# Designing a minibinder against prefoldin subunit 4

The target is prefoldin subunit 4 from Oomycota.

Target sequence: MLAQQQEVEADVRKEDQLRINEFGRNNASLHEIREQKKALKDKLDTLDDANTDLMMGEGDNVQLFIGESFVEASEDFAQEYLEKRVEEANAELKKLQAEESKLEARQAALKKVLYGRFGQSINLEDS

Starting binder sequence: GRIYAENREEALRIAEEKAKERGMKIYRIYYDEEPFSDDYSLVYVWLKNPKTGNFYIVIIHLRK

All structures and outcomes here are computed predictions, and none has been measured in an experiment.

## The binder's sheet opposite target I20 and N21

Step 1. Binder Y30, on strand 2, rests against Q17 and N21 of a target helix. Is it true that Y30H would leave predicted binding unaffected?

Result: Yes, essentially unaffected, so the starting design remains the current lead. Histidine still touches target Q17 and forms a hydrogen bond to N21, which may make up for its smaller ring.

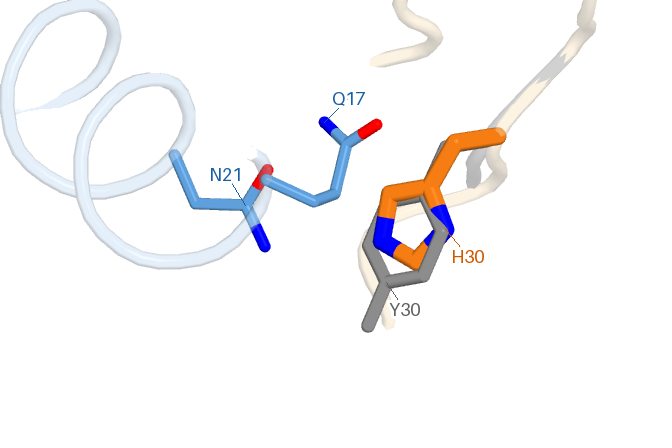
Y30H beside target Q17 and N21, with the old side chain in gray, the new one in orange and target residues in blue. These views use one predicted model apiece and draw its polar contacts as dashes; only those that persist from model to model count as bonds in the text.

Step 2. Binder Y44, on strand 3, covers target I20, N21 and G24 and hydrogen-bonds to the N21 backbone. Is the binder improved by Y44E?

Result: It appears not; predicted binding worsens, and the mutation is dropped. No reliable binding arrangement emerges. Placing a charge against the nonpolar target I20 probably costs glutamate its surrounding water with little in return.

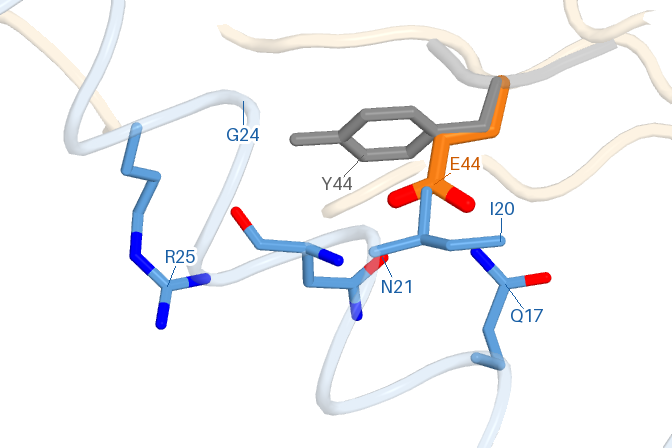
Y44E laid onto the earlier design's pose, near target I20, N21 and G24.

Step 3. Binder I3, on strand 1, grazes target E125. Binder I57, on strand 4, nestles among target I20, I122 and L124 and pairs its backbone with N123 and E125. Is I3K/I57K a gain, a loss or neutral for binding?

Result: A predicted loss, and neither mutation is kept. The binder's placement becomes uncertain. Lysine in the hydrophobic cluster around position 57 is a plausible cause, but the two effects cannot be separated.

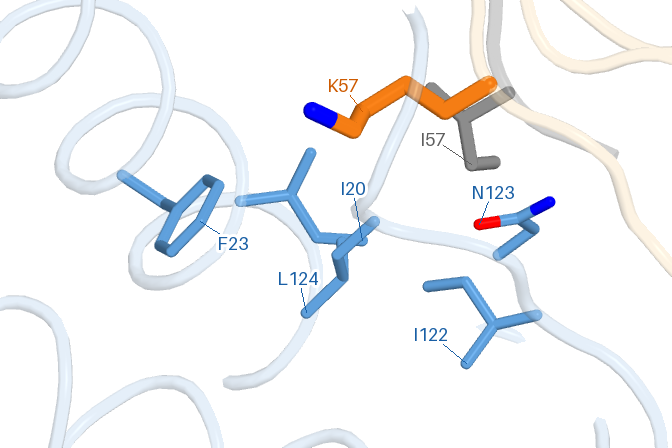
I57K among target I20, F23, I122, N123 and L124.

## The edges near target V12 and S121

Step 4. Binder Y27, on strand 2, leans on V12 in a target loop. If the budget covers only variants that improve binding, does Y27W qualify?

Result: It qualifies; predicted binding goes up, and W27 joins the current lead. Tryptophan meets the same valine, and its larger ring may cover that nonpolar side chain better. The gain comes even though binder W46 and F55 lose contact with target F118.

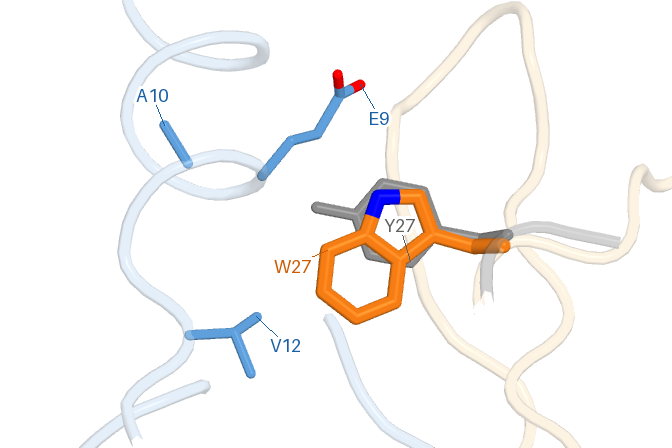
Y27W beside target E9, A10 and V12.

Step 5. Binder N54, on strand 4, touches target S121 and hydrogen-bonds to it. Does N54Y damage the interface?

Result: Yes, binding is predicted to suffer, so N54 stays. Tyrosine reaches target Q120 as well as S121 but gives up the hydrogen bond. This polar stretch of loop seems to value that bond above extra surface contact.

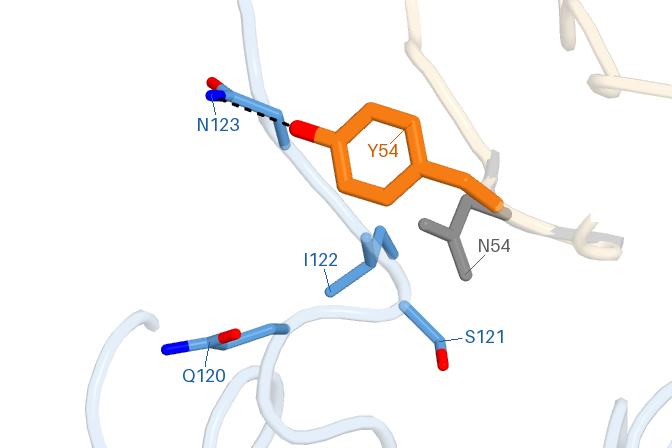
N54Y beside target Q120, S121, I122 and N123.

## The sheet face and strand 4

Step 6. Binder Y30 lies against target Q17 and N21, while binder L42, on strand 3, lies against target G24 and R25. Is it true that Y30L/L42R would leave binding unaffected?

Result: No, predicted binding drops sharply, and both mutations are discarded. There is no dependable model of the complex. The new arginine might repel target R25, and losing the tyrosine ring might also matter, but neither mutation is tested alone.

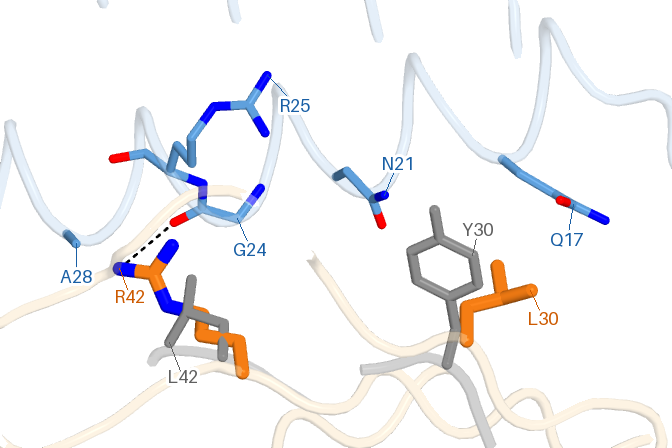
Y30L/L42R opposite target Q17, N21, G24, R25 and A28.

Step 7. In the current lead, binder I57 sits among target I20, I122 and L124, with a backbone hydrogen bond to N123. Is the binder improved by I57T?

Result: It appears not; predicted binding worsens greatly, and I57 stays. The variant cannot be placed reliably on the target. Threonine suits a strand, but it is smaller than isoleucine and probably leaves a hydroxyl without a partner among hydrophobic side chains.

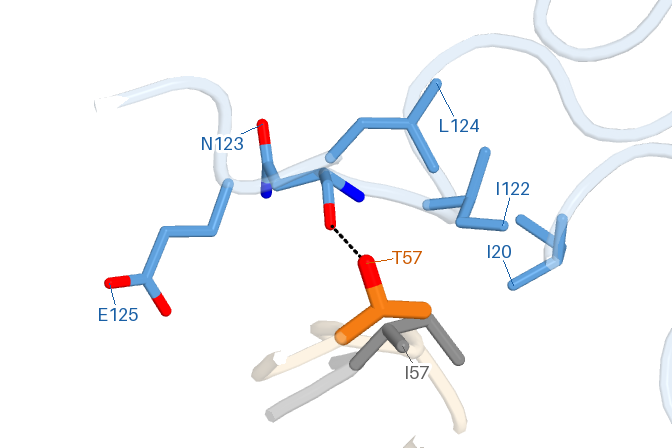
I57T among target I20, I122, N123, L124 and E125.

Step 8. Binder W46, on strand 3, spans target V12, Q17, I20 and I122 and hydrogen-bonds to Q17. Binder I57 also touches target I20 and I122, along with L124. Is W46Y/I57V a gain, a loss or neutral?

Result: A large predicted loss, leaving the current lead unchanged. No convincing bound arrangement is found. Both side chains shrink, so together they may leave their shared hydrophobic patch underfilled.

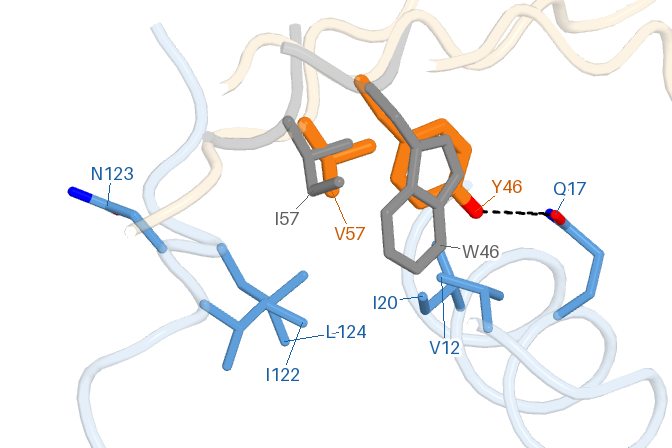
W46Y/I57V near target V12, Q17, I20, I122 and L124.

Step 9. I57V alone trims a carbon from the binder side chain facing target I20, I122 and L124. Does it qualify for a budget reserved for improvements?

Result: It does not; predicted binding goes down, and the variant is set aside. Valine keeps the same neighbors and even adds a backbone hydrogen bond to target E125. The contacts do not explain the loss, though a looser fit might.

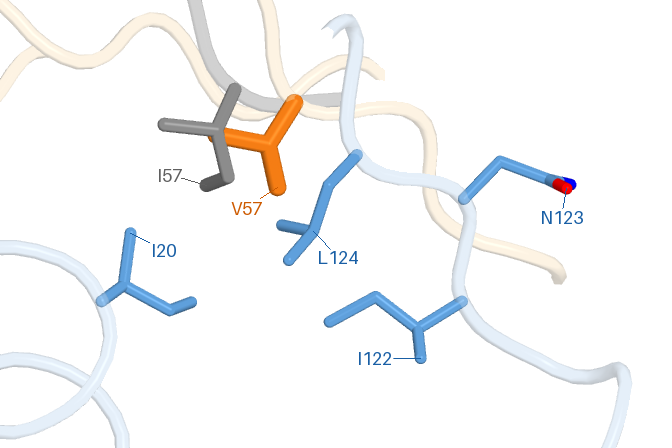
I57V among target I20, I122, N123 and L124.

Step 10. Binder Y56, on strand 4, rests on target N123. Does Y56V damage the interface?

Result: No, binding is expected to hold, and without a gain the current lead keeps Y56. Valine only brushes target N123, suggesting that the ring contributes little in this design. Side chains alternate along a strand, so position 56 probably points away from the hydrophobic patch.

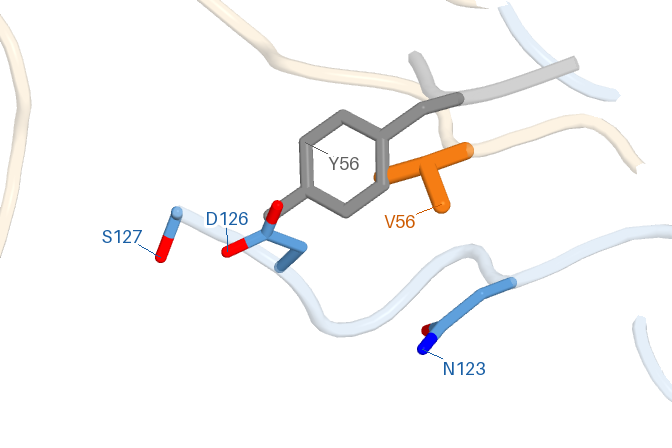
Y56V beside target N123, D126 and S127.

Step 11. Binder Y44 covers target I20, N21 and G24 and bonds to the N21 backbone, while binder I57 meets target I20, I122 and L124. Is it true that Y44V/I57V would leave binding unaffected?

Result: No, predicted binding rises, and both mutations enter the current lead. The binder shifts, leaving V44 in light contact with target Q17, I20 and N21. Binder V57 keeps the same partners and adds a backbone hydrogen bond to target S127, and binder R2 now bonds to the backbone of target N27.

Since I57V alone is unfavorable, adding Y44V makes the difference, perhaps by letting the sheet settle where the shorter V57 fits. Whether Y44V would help alone is unknown.

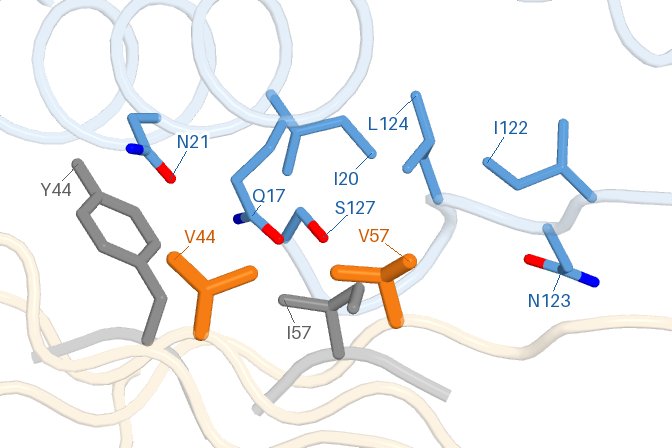
Y44V/I57V near target Q17, I20, N21, I122, L124 and S127.

## Loop and strand contacts along the target

Step 12. Binder R2, in a loop, touches target A28 and H31 and hydrogen-bonds to the N27 backbone. Is the binder improved by R2E?

Result: It appears not; predicted binding worsens, so R2 stays. Glutamate retains only the contact with target H31. It cannot donate a hydrogen bond to a backbone carbonyl, which may explain the loss. Elsewhere, binder L42 trades target R25 for N21, and a new salt bridge between binder K18 and target E125 does not compensate.

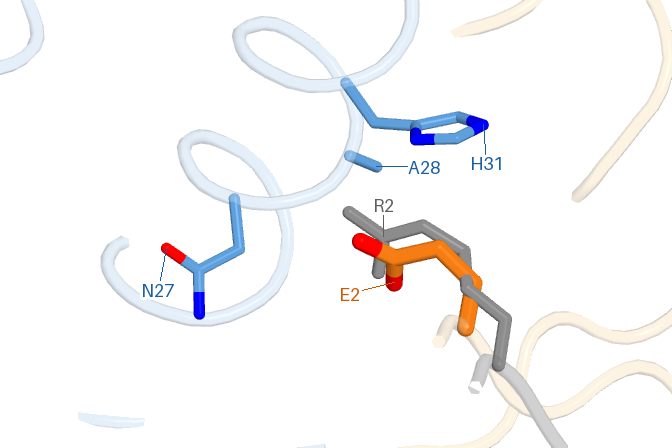
R2E beside target N27, A28 and H31.

Step 13. Binder Y30 still lies against target Q17 and N21. Is Y30V a gain, a loss or neutral?

Result: Neutral in the prediction, and Y30 is retained. Valine touches target Q17 but not N21, while binder K48 gains a salt bridge with target E9. The ring may be dispensable in this design, or the new bridge may offset its removal.

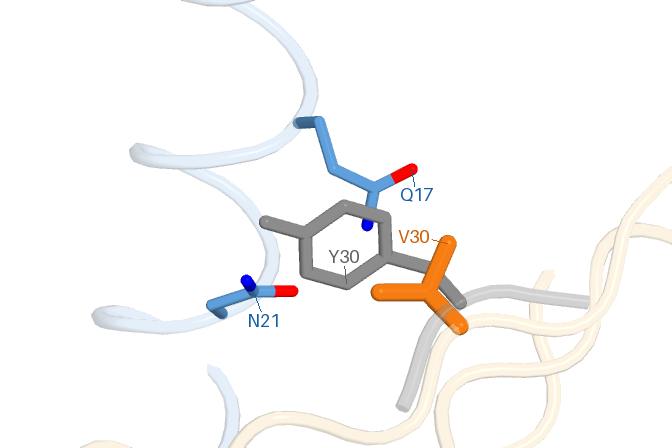
Y30V beside target Q17 and N21.

Step 14. Binder Y56 now touches target N123 and D126, hydrogen-bonding to the latter, and binder V57 sits among target I20, I122 and L124. With funds only for improved variants, does Y56E/V57R qualify?

Result: It does not; predicted binding falls steeply, and the pair is rejected. The complex can no longer be modelled with confidence. Arginine probably fits the hydrophobic cluster poorly, and glutamate may repel target D126, but their shares of the loss are unknown.

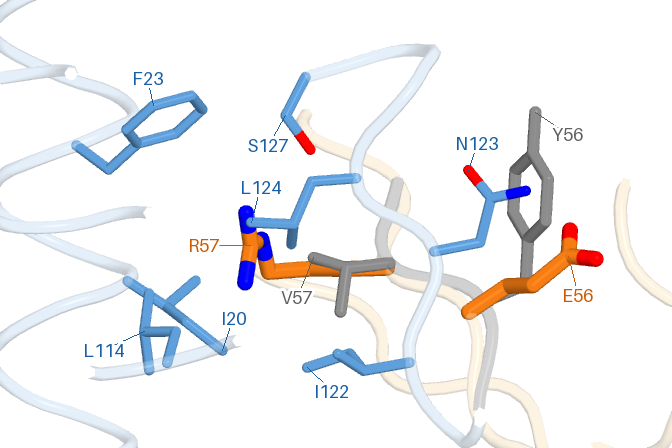
Y56E/V57R laid onto the earlier design's pose, near target I20, F23, I122, N123 and L124.

Step 15. Binder W46 bridges target V12, Q17, I20 and I122, with a hydrogen bond to Q17. Does W46V damage the interface?

Result: Yes, predicted binding suffers severely, and W46 stays. The variant finds no well-defined position on the target. Valine has neither the reach nor the hydrogen-bond donor of tryptophan, so it probably cannot link the target helix to the loops on either side.

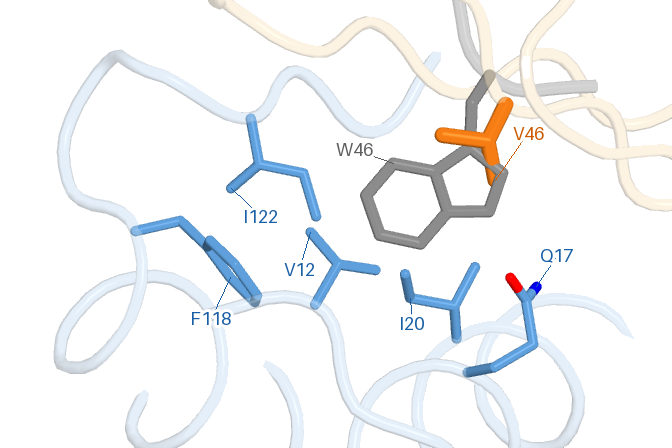
W46V among target V12, Q17, I20, F118 and I122.

## Strands 2 and 3 against the target helix

Step 16. Binder L42 rests on target G24 and R25. Is it true that L42N would leave binding unaffected?

Result: No, predicted binding rises, and N42 joins the current lead. Asparagine only skims those target residues. Elsewhere, binder I59 gains a backbone-to-backbone hydrogen bond with target D126, while binder R2 loses its bond to target N27. The benefit may be indirect, arising from longer pairing between strand 4 and the target's tail.

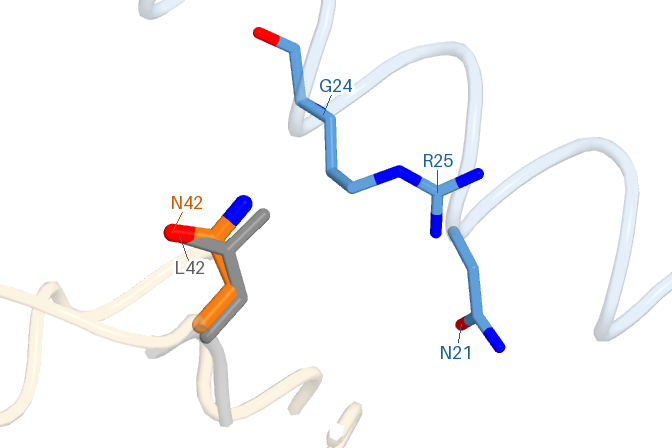
L42N beside target N21, G24 and R25.

Step 17. Binder V44 makes only glancing contact with target Q17, I20 and N21. Is the binder improved by V44N?

Result: It appears not; predicted binding worsens, and V44 stays. Asparagine hydrogen-bonds to target Q17 and presses on I20, but binder Y56 loses target D126 and binder I59 loses target G24. As with glutamate here, a strongly polar group beside target I20 may cost more than it returns.

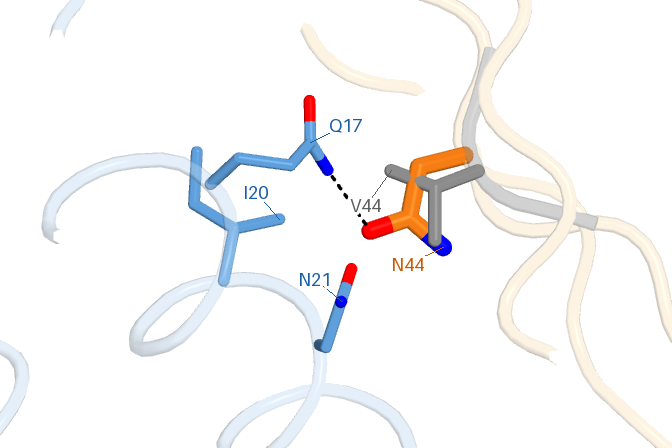
V44N beside target Q17, I20 and N21.

Step 18. Binder N42 lightly brushes target G24 and R25. Is N42A a gain, a loss or neutral?

Result: A large predicted loss, so N42 is kept. Alanine makes no lasting contact with the target. Binder K18, Y56 and V57 pick up target E125, but binder W46 stops packing against target Q17, binder N54 loses its bond to target S121, and binder F55 leaves target V12. Asparagine may help set how the sheet sits, since its own faint contacts do not explain so large an effect.

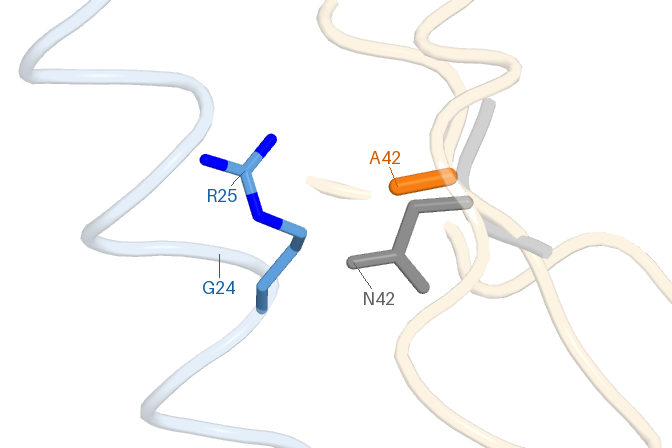
N42A beside target G24 and R25.

Step 19. In the current lead, binder Y30 meets target Q17 and N21. If only improvements are worth paying for, does Y30M qualify?

Result: It does not; predicted binding goes far down, and Y30 stays. Methionine touches only target Q17. Binder Y56 and V57 gain contacts with target E125, but hydrogen bonds from binder W46, N54 and Y56 to target Q17, S121 and D126, respectively, disappear.

Losing target N21 is not explanation enough, because Y30V loses it harmlessly. Flexible methionine may support the sheet less well, or the design carrying N42 may depend more on Y30.

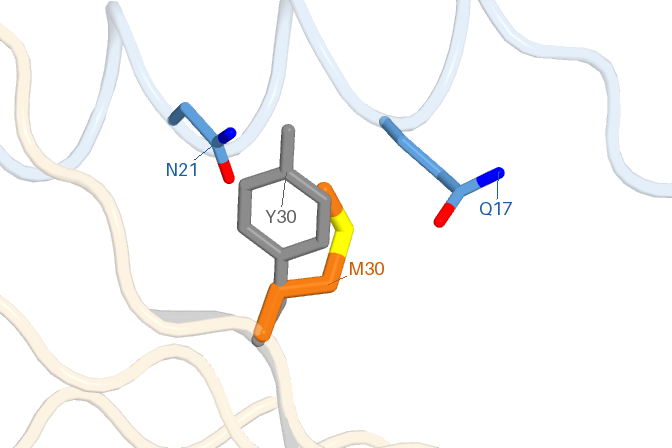
Y30M beside target Q17 and N21.

## The whole interface

The best design carries Y27W/L42N/Y44V/I57V. It is predicted to bind far better than the starting design, and its interface is modelled with confidence.

Final binder sequence: GRIYAENREEALRIAEEKAKERGMKIWRIYYDEEPFSDDYSNVVVWLKNPKTGNFYVVIIHLRK

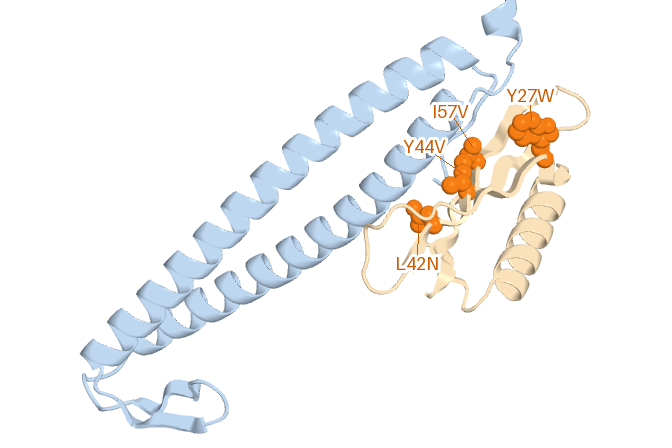
The final complex, with the target in pale blue, the binder in pale orange and side chains that differ from the start as orange spheres.

The predictions favor a hydrophobic center facing target V12, I20, I122 and L124. On the binder, this means tryptophan at 27 and 46, the ring of F55, and a branched nonpolar residue at 57. Isoleucine is better than valine there alongside Y44, but valines at both 44 and 57 do better still. Binder F55, V57 and I59 also pair their backbones with the target's tail at S121, N123 and D126.

Around this center, the favored design makes polar contacts. Binder R28, N54 and Y56 hydrogen-bond to target Q17, S121 and D126, respectively. Binder D32 forms a salt bridge with target R25, which binder E34 and F36 also touch. Among the residues tried, the binder does best with arginine at 2 and asparagine at 42. Tyrosine is the safest choice at 30, although earlier designs tolerate histidine or valine.

The predictions argue against shrinking binder W46, putting charged or small polar side chains at 44 or 57, reversing the charge at 2, and using methionine at 30, alanine at 42 or tyrosine at 54. They also favor judging each mutation across the whole interface, since a side chain that touches the target less can accompany a better overall fit.